The target is a YbaB/EbfC family DNA-binding protein from Micromonosporaceae. The site is mostly helical, combining a stretch near the N-terminus with segments further along the chain, and the binder is an 84-residue minibinder. Everything said here about structures and binding comes from computation rather than measurement.

Target sequence: MTSPLHDKIEQAYAEFEQKKLAIAEVKQELSTAQTTVTAKNRALTVIVDGRGDLVEVKFPTNSYRTMAPAELGNLLVETLKTARDQARGQAANAYQKLLPPGLPIKDMLNGTVNFDEMMREAMRSVNEPFPGSRRAAGEGTTDGR

Starting binder: DEKKRKLRELLDELIEEMEKLIEEFEEHGEFSEEKEEEFIRLARLFLFVLMIMLIFFDDFTDEEIKELEEFRDELRRILRRLER

Backbone model:
Amino acid sequence: MTSPLHDKIEQAYAEFEQKKLAIAEVKQELSTAQTTVTAKNRALTVIVDGRGDLVEVKFPTNSYRTMAPAELGNLLVETLKTARDQARGQAANAYQKLLPPGLPIKDMLNGTVNFDEMMREAMRSVNEPFPGSRRAAGEGTTDGR
Amino acid sequence: DEKKRKLRELLDELIEEMEKLIEEFEEHGEFSEEKEEEFIRLARLFLFVLMIMLIFFDDFTDEEIKELEEFRDELRRILRRLER
């Protein structure tokens, strides 16, 4: 008869193994996905893959010929940002089903989350005393957390 | 690549902390309630870090995949020691 602790850890491990398979499946689906965004003036269309990486730029009209180079470059950047945001939103939705609610997965995919600090904070919370035991307030700031 | 290295270091640290708790368990024959909760948190954090690595890094080599599988197997070995 295994202990309740052992059973809890084995269950977590089994859940991880199932989620590992689901993650591989989501990655496969995203590898073939594409998001297409056309600029409002229709001068260009951007296609990105499921990771938000640029696949193709098309020029569906001749509007680009009357744009200054800087104007066209700015339009490309804005259109790409829109396409990338849409693609990463779809990816975040797919991954959110596999992860605890409340994780900022879209921001993590965008690289706007301090990934190392998030992981170090999780590590430190494991080492904290029980709630009601006063150690953290006496030891200083949460800056590196 | 730098992020992968830092996450691997974190996995090693979690294994080391879990091994310290297991050595204490093996010496005394049981965990206190506090130590049990700490071990559960370490194990769940370990699995969470593995999950995050799988999601955010698309370019694992075959060798890196083997390394992740070795981390998974290490946790399994630690769990078997806890049963005994």

## Mutant 1: I52P/L54K

In the binder's second helix, I52 touches target M108, while L54 lies against target F16, K20 and I23 and makes a backbone hydrogen bond to K27. The verdict on I52P/L54K is a large predicted loss, with no reliable pose. Proline may disrupt the helix, and lysine may be repelled by the target's lysines, but their effects can't be separated.

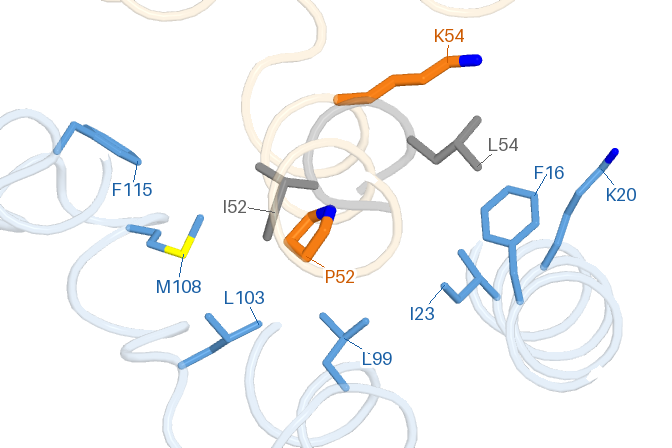
I52P/L54K near target F16, K20, I23 and M108, with old side chains gray, new ones orange and target residues blue. Dashes in these pictures mark polar contacts in a single prediction; only those that persist from model to model count as bonds in the text.

## Mutant 2: I40L/L54Y

Binder I40, also in helix 2, contacts target L5 and I9, and L54 sits on target F16, K20 and I23. Relative to the starting design, I40L/L54Y is predicted to bind better, and both substitutions carry forward. L40 now meets target K8 and I9. Y54 keeps F16, K20 and the backbone bond to K27, and adds a hydrogen bond to K20. Tyrosine plausibly suits this partly polar spot, though either substitution could be responsible.

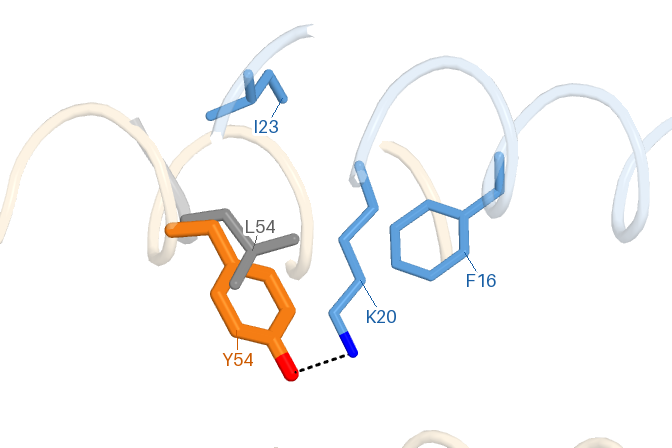
L54Y beside target F16, K20 and I23.

## Mutant 3: E33R

Binder E33, in helix 2, has no lasting contact with the target. E33R leaves predicted affinity about the same and isn't kept. Arginine finds no steady partner either, which probably explains why reversing the charge matters so little.

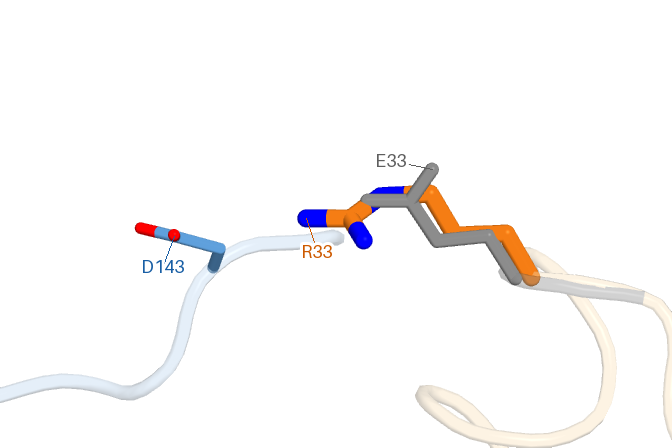
E33R and target D143, with the old binder superimposed on the new pose.

## Mutant 4: M51L

Binder M51, in helix 2, nestles among target F16, K19, I23 and L99. M51L is a predicted gain and joins the best design so far. Leucine touches the same four residues, so the contacts don't explain the improvement. Perhaps a less flexible, still hydrophobic side chain settles more easily into this pocket.

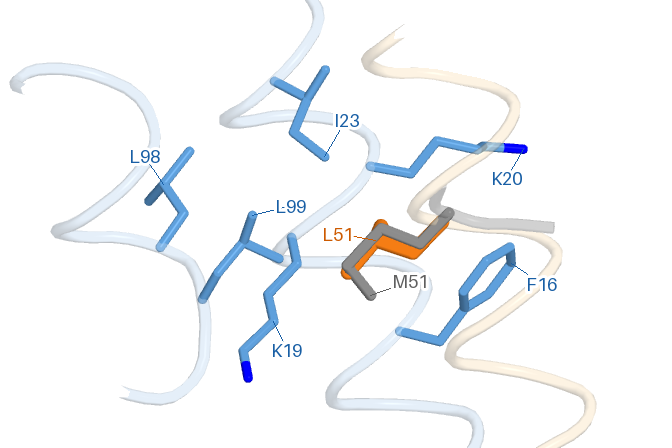
M51L among target F16, K19, I23 and L99.

## Mutant 5: R76F

Binder R76, in helix 3, rests on target Y13 and hydrogen-bonds to it. Compared with the best design so far, R76F is expected to bind about equally, so arginine stays. Phenylalanine keeps the packing without the hydrogen bond, suggesting that bond is dispensable.

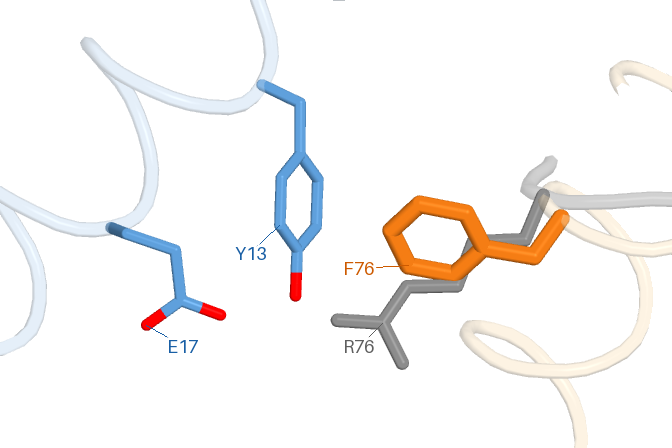
R76F near target Y13 and E17.

## Mutant 6: R76H

R76H replaces the same binder arginine on target Y13. Modelled affinity is again essentially unchanged, and the substitution is dropped. Histidine only grazes Y13, so even close packing from this position seems optional.

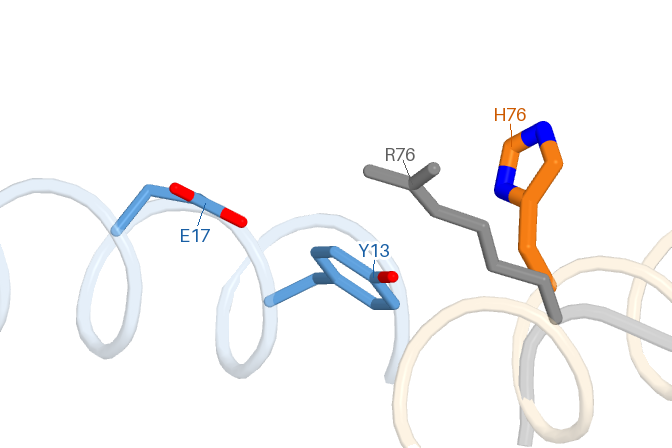
R76H near target Y13 and E17.

## Mutant 7: L14A

Binder L14, in helix 1, leans on target M123. The computed verdict on L14A is neutral, and leucine stays. Alanine loses that contact, and binder L10 loses target M119, which suggests this edge of the interface contributes little.

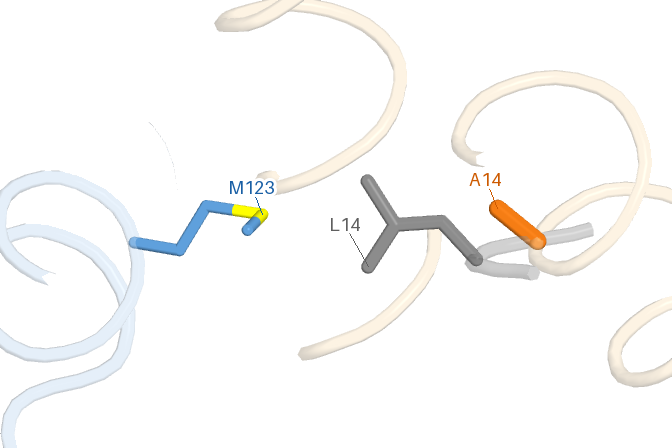
L14A opposite target M123.

## Mutant 8: F39M

Binder F39, in helix 2, covers target L5 and I9. F39M should bind much like the best design so far, according to the prediction, and isn't adopted. Methionine holds on to L5 alone, so an aromatic ring appears unnecessary here.

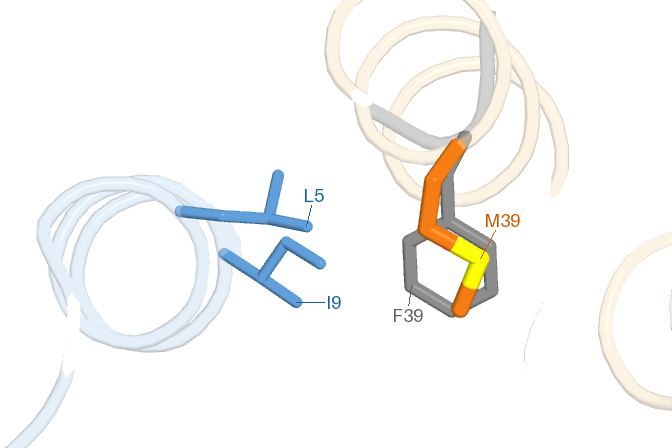
F39M beside target L5 and I9.

## Mutant 9: I52A

In the best design so far, binder I52 reaches target L99, M108 and F115. I52A weakens predicted affinity and is discarded. Alanine makes no steady target contact, and binder Y54 loses target F16. Since alanine suits helices, the likely cost is the empty space left in a hydrophobic patch.

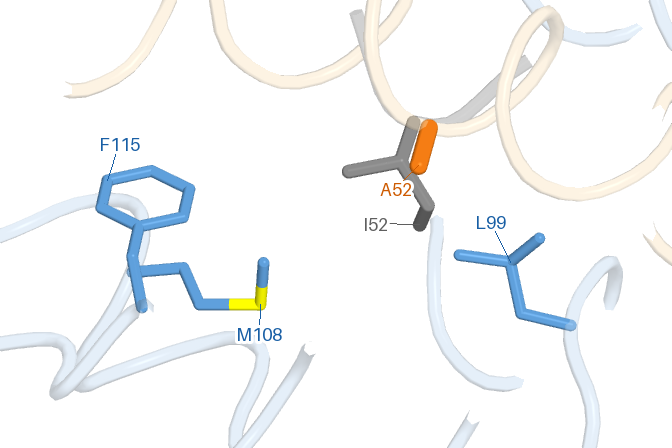
I52A facing target L99, M108 and F115.

## Mutant 10: L42E

Binder L42, in helix 2, touches target V126. L42E comes out neutral in the prediction and isn't carried forward. Glutamate no longer engages the target, and the position is probably exposed enough for its charge to stay in water.

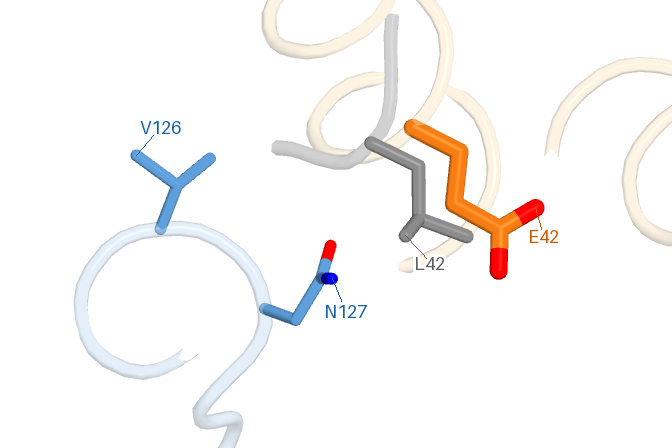
L42E near target V126 and N127.

## Mutant 11: L79F

Binder L79, in helix 3, contacts target I9 and Y13. Against the best design so far, L79F is predicted to bind about the same, so leucine remains. Phenylalanine touches only I9, and its extra bulk apparently finds nothing useful to fill.

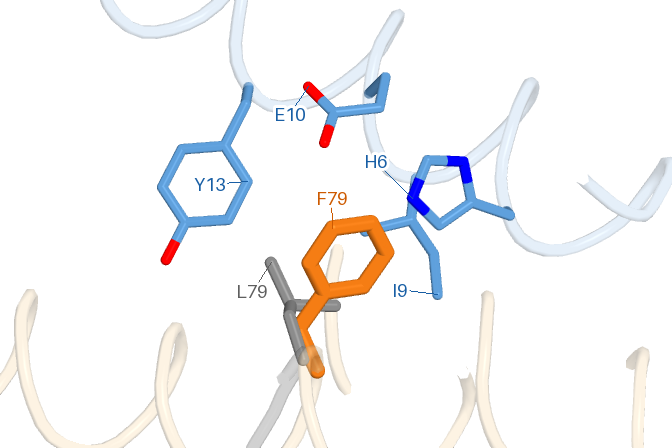
L79F near target I9 and Y13.

## Mutant 12: L14M/I55Y

Binder L14 touches target M123. Binder I55, late in helix 2, sits against target I23, Y95 and L99, with a backbone hydrogen bond to K27. L14M/I55Y sharply reduces predicted affinity and is rejected. M14 has no steady contact. Y55 keeps Y95 and L99 and reaches target I105, M108 and L109, but gives up I23 and the K27 bond. Because L14A was tolerated, an oversized tyrosine is the likelier cause, though it wasn't tried alone.

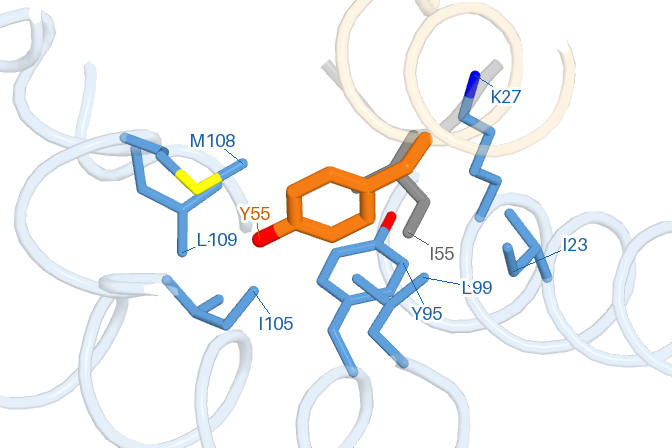
I55Y among target I23, K27, Y95, L99, M108 and L109.

## Mutant 13: L10T

Binder L10, in helix 1, lies against target M119. The predicted verdict on L10T is neutral, and it isn't kept. Threonine just brushes target F115 and M119, another hint that individual helix 1 contacts count for little.

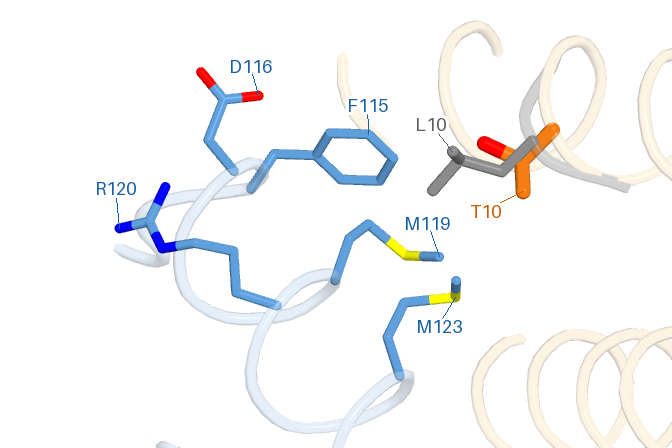
L10T near target F115 and M119.

## Mutant 14: E83L

Binder E83, at the end of helix 3, touches and hydrogen-bonds to target H6, close to the like charge of target E10. E83L is expected to bind on a par with the best design so far, which stands. Leucine still touches H6, and losing the hydrogen bond may be offset by removing the repulsion.

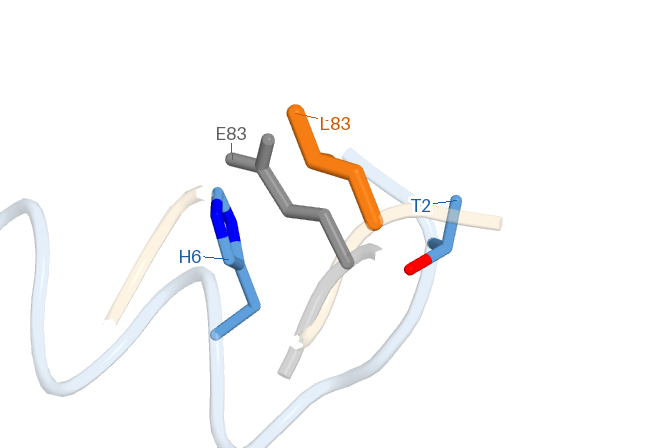
E83L near target T2 and H6.

## Mutant 15: L51D

Binder L51 occupies the pocket formed by target F16, K19, I23 and L99. L51D severely compromises predicted affinity, so leucine stays. Aspartate keeps only F16 and forms no salt bridge with K19. A short, charged side chain is probably costly to bury here, and the lysine seems to serve as a packing surface through its carbon chain.

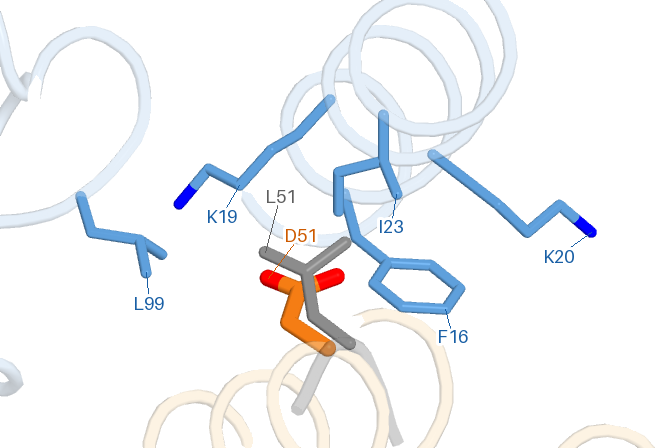
L51D among target F16, K19, I23 and L99.

## Mutant 16: F56L

Binder F56, at the end of helix 2, contacts target I105, M108 and L109. F56L is a computed gain and becomes part of the best design so far. Leucine keeps M108 and L109, while binder F48 picks up target F115 and binder V49 picks up target M119. Some other contacts fade, including binder Y54 on target F16. The smaller side chain may let the middle of the helix seat more closely.

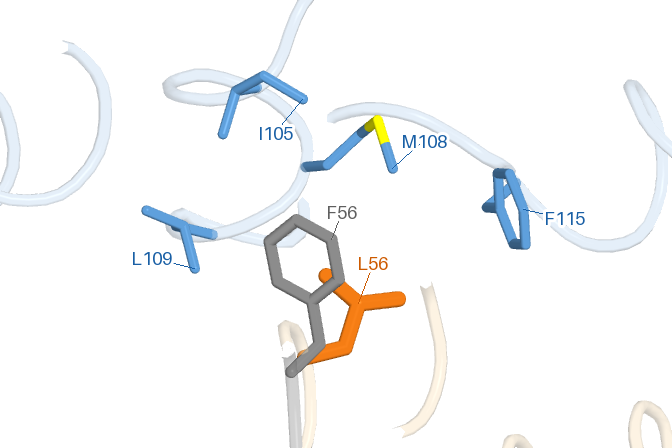
F56L beside target I105, M108, L109 and F115.

## Mutant 17: R41K

Binder R41, in helix 2, rests against target V126. Relative to the best design so far, R41K is predicted to bind about equally and isn't adopted. Lysine keeps the contact, presumably because either side chain's carbon stem will do.

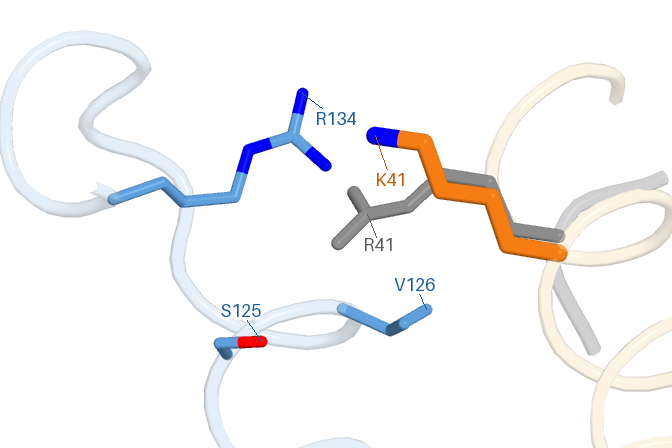
R41K near target S125, V126 and R134.

## Mutant 18: L47H

Binder L47, midway along helix 2, fits against target A12, Y13 and F16. L47H greatly lowers modelled affinity and is rejected. Histidine retains Y13 and F16 but loses A12, and binder helix 1 loses contacts with target D116 and R120, including a salt bridge. A polar ring probably fits this hydrophobic spot poorly and shifts the binder.

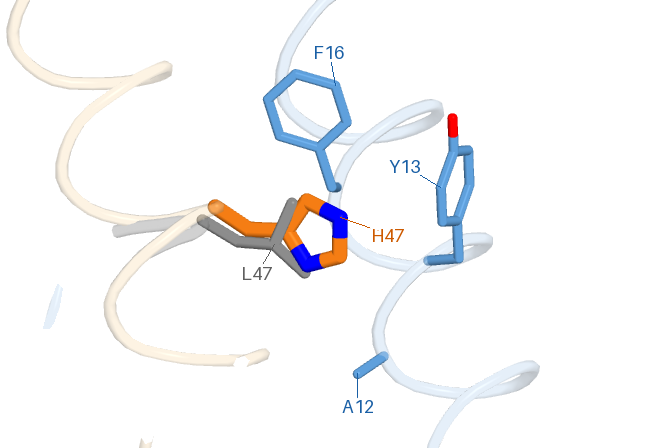
L47H against target A12, Y13 and F16.

## What this target wants

The best design overall is mutant 16, carrying I40L/M51L/L54Y/F56L. It is predicted to bind far better than the start, with a confidently modelled interface.

Final sequence: DEKKRKLRELLDELIEEMEKLIEEFEEHGEFSEEKEEEFLRLARLFLFVLLIMYILFDDFTDEEIKELEEFRDELRRILRRLER

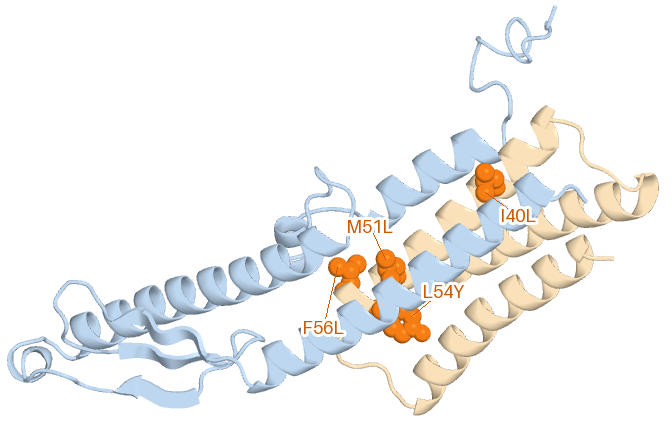
The final complex, with the target pale blue, the binder pale orange and side chains that differ from the start shown as orange spheres.

The predictions favor a hydrophobic second helix with medium-sized aliphatic side chains at its key positions. Binder L47 covers target A12, Y13 and F16; binder L51 sits among target F16, K19, K20 and I23; and binder I52 fills the patch at target L99, M108 and F115. At binder position 56, leucine is favored over phenylalanine against target M108 and L109. Isoleucine at binder 55, leucine at 40 and tyrosine at 54 are sensible to keep, though the evidence comes only from paired substitutions.

Binder positions 10, 14, 33, 39, 41, 42, 76, 79 and 83 tolerate the single substitutions tried, with no clear predicted gain. The predictions argue against polar or charged residues at binder 47 and 51 and against shrinking 52 to alanine. Less certainly, they also discourage proline within helix 2, lysine at 54 and a bulky aromatic at 55.